# Side-chain changes in a nanobody designed against Toxin Doc

The target was Toxin Doc from Streptomyces.

Target sequence: MDLHIDIRWLLDRQEELLGKDLGVRDYSGLVAAVARHRVNTPQLDMGTPDAYWRAAALLEQLVLLRPLPARNAYFAYGVAVAYIRASGEEIDDSFELWRDLITDIRALRLTVYDIADRMRSWSSNG

Starting nanobody, numbered sequentially like the target: QLQLVESGGGLVQPGGSLRLSCEASGFTFSLNSIYWYRQAPGKQRELVAFIYRSGIPYYADSVKGRFTISRDNAKNTVYLQMNSLRPEDTAIYYCAKFSSVGGRYKRYWGKGTPVTVSS

Backbone model:
Amino acid sequence: MDLHIDIRWLLDRQEELLGKDLGVRDYSGLVAAVARHRVNTPQLDMGTPDAYWRAAALLEQLVLLRPLPARNAYFAYGVAVAYIRASGEEIDDSFELWRDLITDIRALRLTVYDIADRMRSWSSNG
Amino acid sequence: QLQLVESGGGLVQPGGSLRLSCEASGFTFSLNSIYWYRQAPGKQRELVAFIYRSGIPYYADSVKGRFTISRDNAKNTVYLQMNSLRPEDTAIYYCAKFSSVGGRYKRYWGKGTPVTVSS
């Protein structure tokens, strides 16, 4: 399924995950995440991105650009899980898997394609 | 058309070694991660290792330090070097890749190559 979300969808997730007390430090990070996830042909010969690639784009941008004053990793994880499930796909939401993935993202070891592949590796008996 | 063809399986004694190969065709190999899974009788298929398009490996805890995954983009081939083999490594080993079809994630599997570790 080809779900495209917007900034309001992200703000709704932020409120659900973190409550109303935590504002947005930098809206441009939300804009960037929305823009990246909407790309239909990110690479020649790869076809239309699946939910895992689009979730990886959201996750990467939110983790690296840190649009919130705090708890950006928790926010990014919750957004990615919610996106995949809203797209009609399954995903393992085990905290340790996502924490380890985010650590590698912050270390700049993974491209968006690698992030997606890591998430895909969890979905068949993990 | 997309194909993944495993080879190199066989019978080996505990402590021995095997090298599995996965030859790929029908897609842009250098742009794709390639996965090794295995399935023992009566068990679910489980991840063994995968190699990112960049060549960076990722290993399941159960095989870390004993197995090495590598890729040769010129030959469209992924290798799995399996050392210090144990009876618990006995399984059919499958090469896999993931693709988007109509915006949906899909797994593609080879036919598998059997590995038996027995004295």
């Amino acid at each position: 399924m080809d779900l495209h979300i917007d900034i309001r969808w992200l703000l709704d997730r932020q409120e659900e995950l973190l409550g109303k007390d935590l504002g947005v430090r930098d809206y441009s990070g939300l804009v960037a995440a929305v823009a990246r996830h909407r790309v239909n042909t990110p690479q020649l010969d790869m076809g239309t991105p699946d939910a895992y690639w689009r979730a990886a784009a959201l996750l990467e941008q939110l983790v690296l650009l840190r649009p919130l004053p705090a708890r950006n990793a928790y926010f990014a994880y919750g957004v990615a899980v919610a996106y995949i499930r809203a797209s009609g796909e399954e995903i393992d939401d085990s905290f340790e898997l996502w924490r380890d993935l985010i650590t590698d993202i912050r270390a700049l070891r993974l491209t968006v394609y690698d992030i997606a592949d890591r998430m895909r590796s969890w979905s068949s008996n993990g | 058309q997309l194909q993944l063809v495993e080879s190199g399986g066989g019978l080996v004694q505990p402590g021995g070694s095997l090298r599995l190969s996965c030859e790929a065709s029908g897609f842009t190999f250098s742009l794709n991660s390639i996965y090794w899974y295995r399935q023992a009788p009566g068990k679910q298929r489980e991840l063994v290792a995968f190699i990112y398009r960049s060549g960076i490996p990722y290993y399941a805890d159960s095989v870390k330090g004993r197995f090495t995954i590598s890729r040769d983009n010129a030959k469209n081939t992924v290798y799995l070097q399996m050392n210090s083999l144990r009876p618990e490594d006995t399984a059919i080993y499958y090469c896999a890749k993931f693709s988007s079809v109509g915006g949906r994630y899909k797994r593609y599997w080879g036919k598998g190559t059997p590995v038996t570790v027995s004295s």

All structures and binding outcomes described here were computed, and none was measured in an assay.

## 1. S33->G

The starting nanobody served as the first reference, the best design so far. Its CDR1 residue S33, which lay against target D117 and hydrogen-bonded to it, became glycine. With S33->G in place, the nanobody was predicted to bind far worse, and the change was discarded. No reliable pose emerged. Glycine removed the hydroxyl that met the carboxylate and may also have loosened the loop.

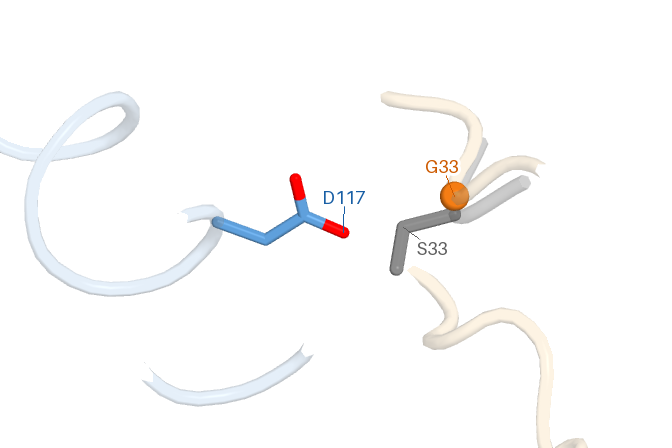
S33->G near target D117, with the old side chain in gray, the new one in orange and the target in blue. Only one of the repeated predictions is pictured each time, with dashes for its possible hydrogen bonds; the discussion ignores those that don't recur across predictions.

## 2. L31->N and R104->N

Binder L31 in CDR1 rested on target M46, and binder R104 in CDR3 formed a salt bridge with target E89. With asparagine at both positions, predicted affinity sank below that of the reference, which was retained. The mutant could not be placed with confidence. Loss of the hydrophobic contact, the charge pair or both could have been responsible.

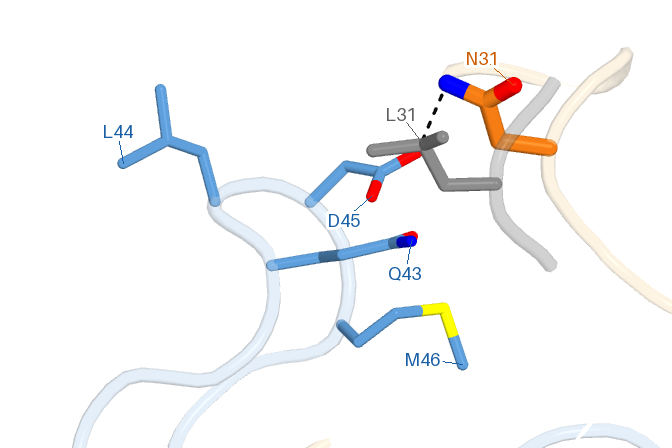
L31->N beside target Q43, L44, D45 and M46.

## 3. N32->P

Proline replaced CDR1 residue N32, which had no stable target contact. The reference was predicted to remain by far the better binder. The mutant's pose was uncertain, and no direct contact explained the loss. Proline restricts the backbone and lacks an amide hydrogen, so it may have distorted the loop carrying binder L31 and S33.

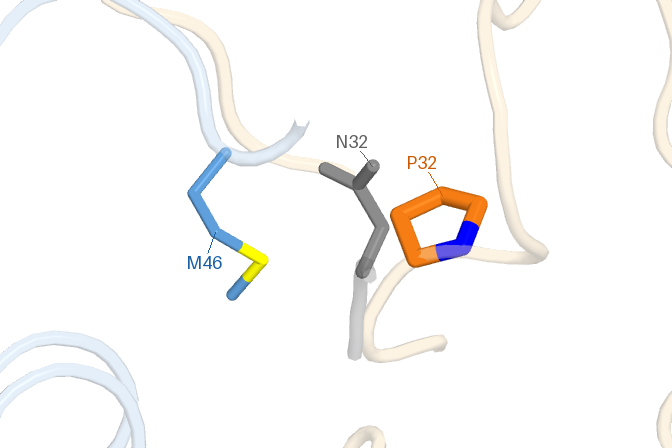
N32->P near target M46.

## 4. N32->L and Y52->D

This mutant combined N32->L with Y52->D in CDR2. Binder N32 had no steady partner, whereas binder Y52 lay against target L110 and D114 and hydrogen-bonded to target R118. Predicted binding weakened sharply, and neither change was kept. No dependable complex was obtained. Aspartate removed a broad ring and may have been repelled by target D114, although the leucine could also have contributed.

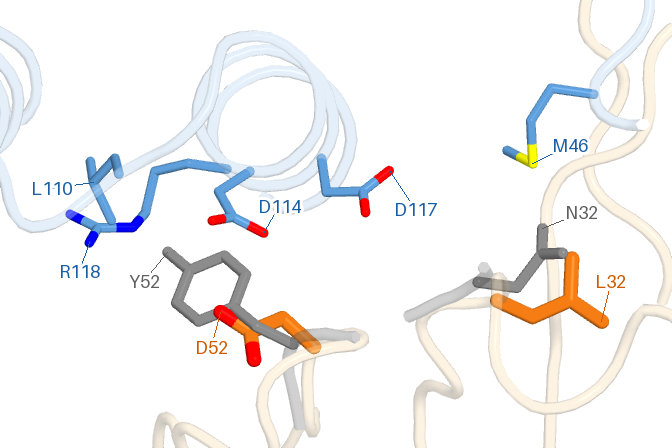
Y52->D and N32->L with target M46, L110, D114, D117 and R118.

## 5. F50->Q and R107->Q

Binder F50 in CDR2 contacted target R118 and S121, and binder R107 in CDR3 hydrogen-bonded to target S123. With glutamine installed at both, the nanobody was computed to be a greatly inferior binder, and the reference stood. Its placement was unresolved. A flexible amide was probably a poor substitute for a ring against the target helix, but the changes were not tested separately.

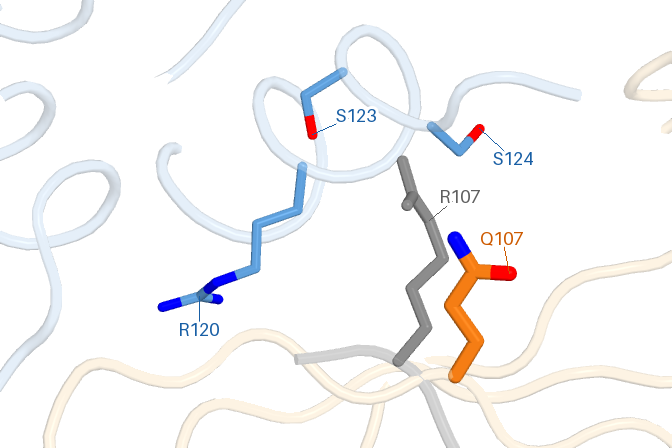
R107->Q near target R120, S123 and S124.

## 6. R104->Y

Binder R104, the salt-bridge partner of target E89, was changed alone to tyrosine. The model suggested that this left affinity far lower than before, and the change was dropped. There was no trustworthy pose to inspect. The lost positive charge may have mattered, or the large phenol may have fitted poorly.

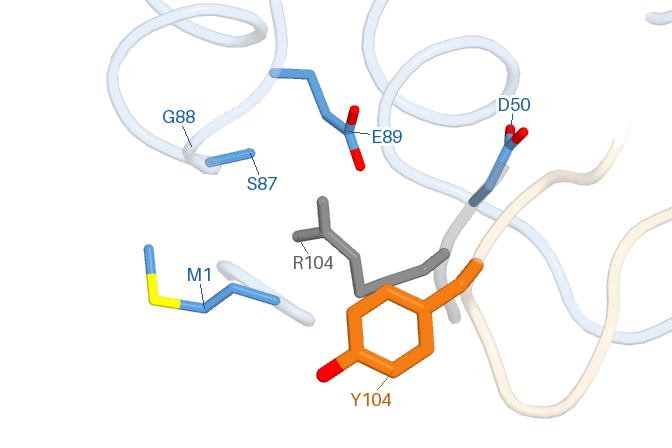
R104->Y with target M1, D50, S87, G88 and E89.

## 7. Y35->W and R104->H

Binder Y35 in CDR1 touched target D117 and S121 and hydrogen-bonded to the side chain and backbone of D117, while binder R104 paired with target E89. With Y35->W and R104->H in place, the nanobody was predicted to bind about as well as the reference, which was retained.

W35 touched the same residues without the hydrogen bonds, and H104 had no lasting contact. Neither those bonds nor the salt bridge therefore appeared indispensable, although a gain from one change could have masked a loss from the other.

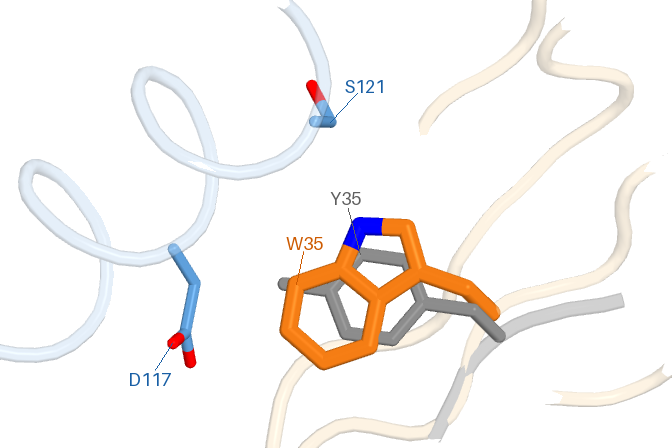
Y35->W beside target D117 and S121.

## 8. Y35->F

Y35->F removed only the hydroxyl from the binder tyrosine that hydrogen-bonded to target D117 and touched target S121. The mutant's predicted affinity rose above that of the reference, and it became the new reference.

F35 still rested on target D117 and S121. Burying a polar group costs it its interactions with water, and the hydroxyl's bonds may not have repaid that cost.

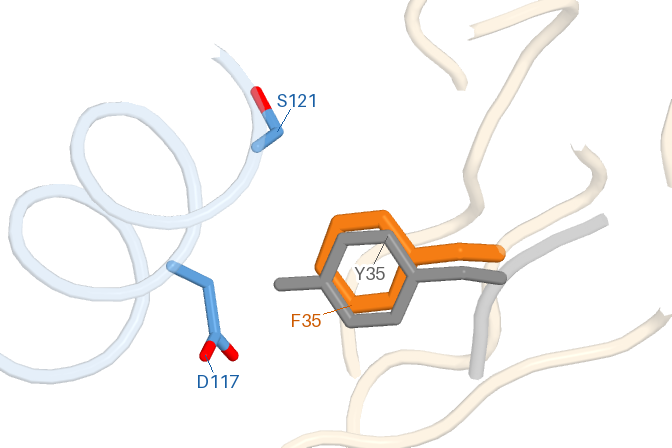
Y35->F beside target D117 and S121.

## 9. L31->M and F35->Y

Binder L31, which lay on target M46, became methionine, and binder F35, against target D117 and S121, reverted to tyrosine. The reference was predicted to be the better binder and was kept.

Y35 regained its hydrogen bonds to target D117, while M31 only grazed target Q43 and M46. Binder R107 gained contact with target S123, and binder F98 lost contact with target S121. The result agreed with the earlier preference for phenylalanine over tyrosine, though looser packing by methionine may have added to it.

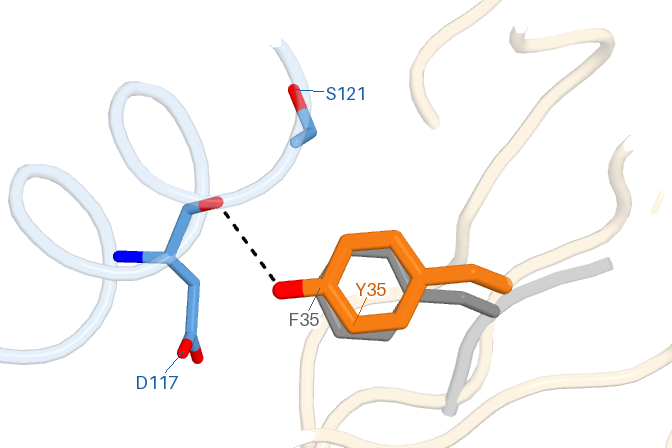
F35->Y beside target D117 and S121.

## 10. Y58->H

Histidine replaced CDR2 residue Y58, which leaned on target R118. Predicted binding held roughly steady, and the reference kept its tyrosine. H58 preserved the contact and added a hydrogen bond to target R118, which perhaps only offset the smaller ring surface.

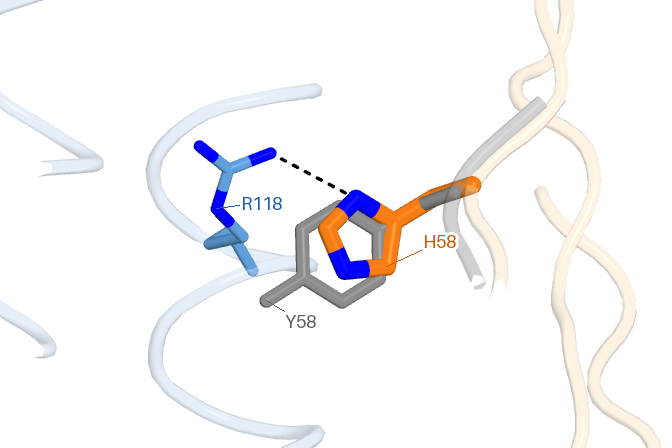
Y58->H next to target R118.

## 11. N32->G and R53->A

In the reference, binder N32 brushed target M46, while binder R53 in CDR2 hydrogen-bonded to target Q43 and lay against target Y113. With N32->G and R53->A installed, the nanobody was modelled as a much poorer binder and was set aside.

Neither new residue held a target contact. Binder F50 also lost target S121, and binder Y105 lost target Y52, although binder R107 gained a hydrogen bond to the backbone of target R120. Removing the long arginine, making CDR1 more flexible, or both may have loosened the surrounding interface.

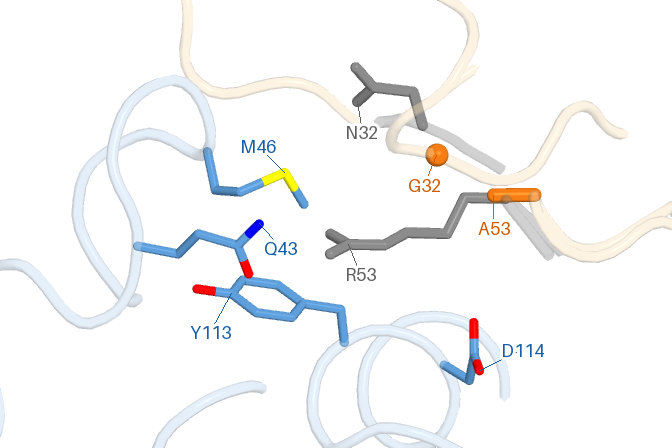
R53->A and N32->G with target Q43, M46, Y113 and D114.

## 12. R107->K

Binder R107, which hydrogen-bonded to the backbone of target N125 in this reference, became lysine. The model suggested that affinity stayed about where it was, and arginine was retained. K107 kept the bond and lay against target N125 and G126, so another long, positive hydrogen-bond donor seemed an adequate substitute.

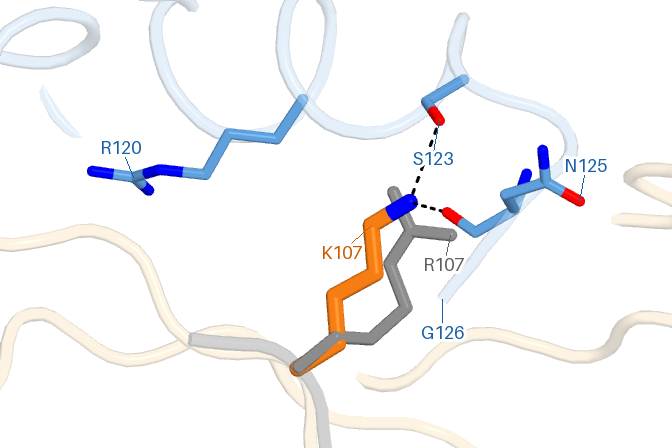
R107->K with target R120, S123, N125 and G126.

## 13. F35->N and R107->L

F35->N replaced the binder ring against target D117 and S121, and R107->L removed the donor to the target N125 backbone. With these changes, the nanobody was predicted to bind worse, and neither was carried forward.

Neither new side chain engaged the target steadily, and the pose shifted. Binder S33 switched its hydrogen bond from target D117 to D114, binder R53 moved from target Y113 to T111, and binder S100 lost its bond to the target T48 backbone. The replaced residues may have helped hold the nanobody in register, but their separate roles were unresolved.

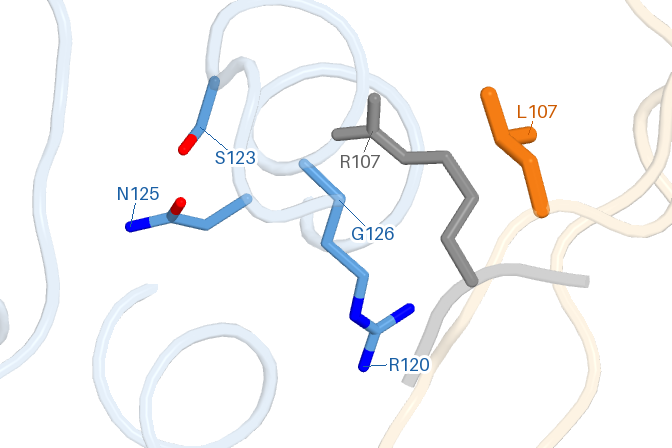
R107->L with target R120, S123, N125 and G126.

## 14. K106->E

K106->E reversed the charge of a CDR3 residue with no persistent target contact. Predicted affinity stayed about level with the reference, and the change was not adopted.

E106 touched target G126, binder I56 reached target R109, and binder Y105 gained a hydrogen bond to the target G47 backbone. Meanwhile, binder Y37 and F50 lost contacts with target S121, and binder S33 lost its packing against target D117. These gains and losses may have cancelled.

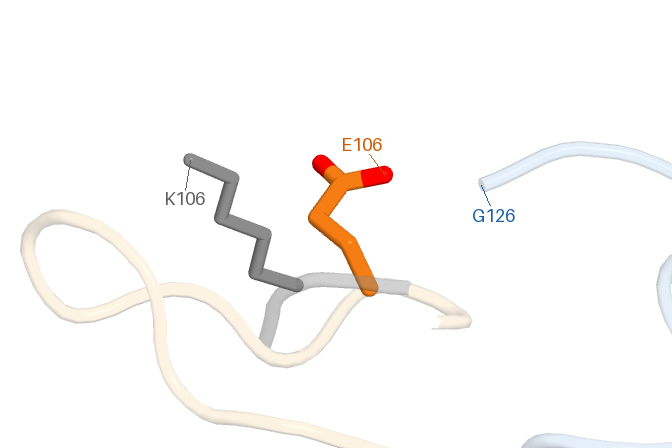
K106->E near target G126.

## 15. I56->L and F98->D

Binder I56 in CDR2, which only skimmed target R109, became leucine, and binder F98 in CDR3, which rested on target R120 and S121, became aspartate. The mutant was predicted to outperform the reference, and both changes were carried forward.

L56 lightly touched target R109 and L110. D98 stayed against target R120 but came close to the like charge of target D117. Binder Y37 and Y105 gained hydrogen bonds to the backbones of target S123 and N125, respectively, and Y105 also met target G126. Closer engagement of this C-terminal tail, perhaps with attraction between D98 and target R120, may have outweighed the repulsion. Neither change could be credited alone.

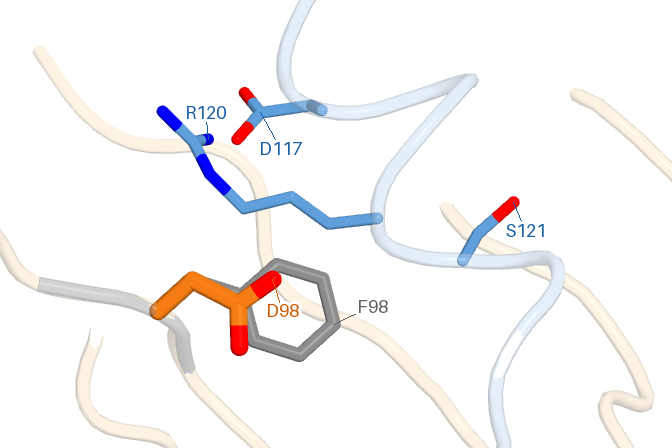
F98->D with target D117, R120 and S121.

## 16. F35->T and Y58->H

Binder F35, against target D117 and S121, became threonine, and binder Y58, against target R118, became histidine. Predicted binding improved, and this mutant became the reference.

T35 made only slight contact with target S121, while H58 stayed on target R118 and hydrogen-bonded to target D104. Binder Y52 moved its hydrogen bond from target R118 to D104, and binder F50 gained contact with target D117. Binder D98 no longer sat close to that aspartate, although binder R53 lost its bond to target Q43. Because Y58->H alone had been neutral in an earlier background, the smaller residue at 35 may have let the nanobody settle where histidine could reach target D104.

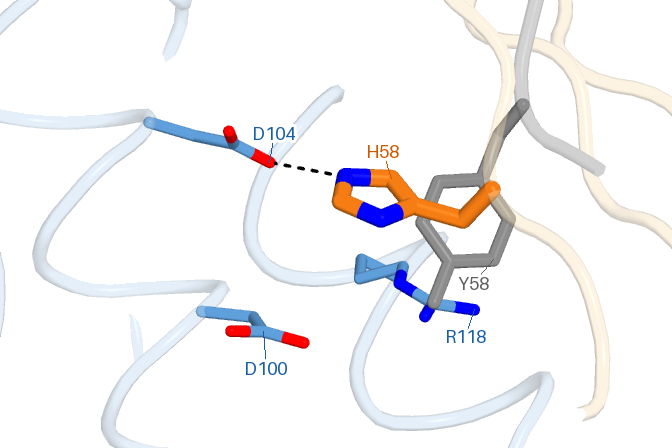
Y58->H with target D100, D104 and R118.

## 17. H58->F

Phenylalanine replaced binder H58, which hydrogen-bonded to target D104 and lay on target R118. With H58->F installed, the nanobody was predicted to be a far weaker binder, and histidine was retained.

F58 still touched target R118 but could not hydrogen-bond to D104. Binder Y52 switched its bond from target D104 back to R118, and binder S100 lost its bond to target T48, while binder Y105 regained contact with target Y52. This isolated change suggested that the polar network around target D104 mattered here and that ring packing could not replace it.

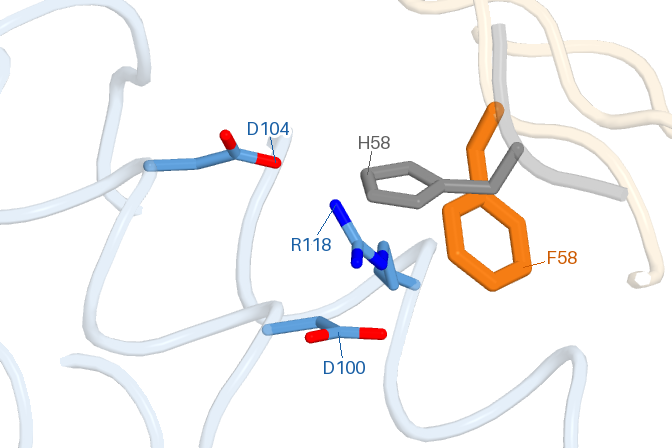
H58->F with target D100, D104 and R118.

## Final design

Mutant 16 was the best design overall, differing from the start by Y35->T, I56->L, Y58->H and F98->D. It was predicted to bind far better than the starting nanobody, and its interface was modelled with confidence.

Final sequence: QLQLVESGGGLVQPGGSLRLSCEASGFTFSLNSITWYRQAPGKQRELVAFIYRSGLPHYADSVKGRFTISRDNAKNTVYLQMNSLRPEDTAIYYCAKDSSVGGRYKRYWGKGTPVTVSS

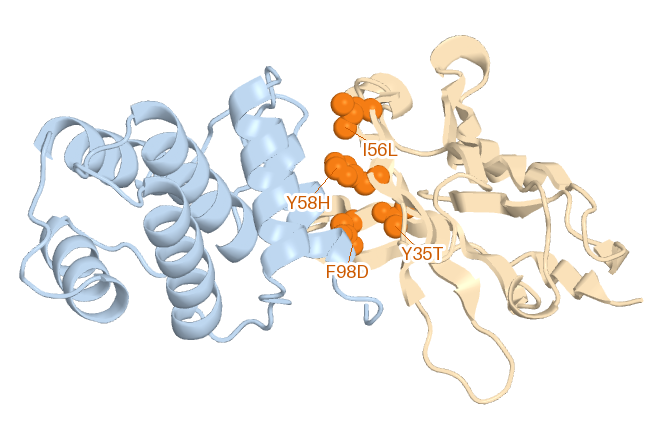
The whole final complex, with the target in pale blue, the binder in pale orange and side chains that differ from the start as orange spheres.

## What the predictions favored

The predictions favored aromatic rings against the target surface around L110, R118 and S121, with hydrogen-bond donors facing its aspartates. Binder F50, Y52 and H58 supplied the rings. Y52 and H58 also bonded to target D104, binder S33 bonded to target D117, and binder R53 formed a salt bridge with target D114.

Around this core, binder L31 made a hydrophobic contact with target M46, binder S100 bonded to target T48, and binder D98 and Y105 met target R120. The target's tail was held by framework residues Y37, R45 and W109 and by binder position 107, where arginine and lysine performed similarly. Binder position 35 depended on context: phenylalanine was preferred to tyrosine, and threonine was favored together with H58.

The clearest changes to avoid in the binder, each strongly disfavored alone, were glycine at 33, proline at 32, tyrosine at 104 and phenylalanine at 58 once histidine reached target D104. Replacing binder L31, F50, Y52 or R53 was also predicted to weaken binding, although that evidence came only from paired changes.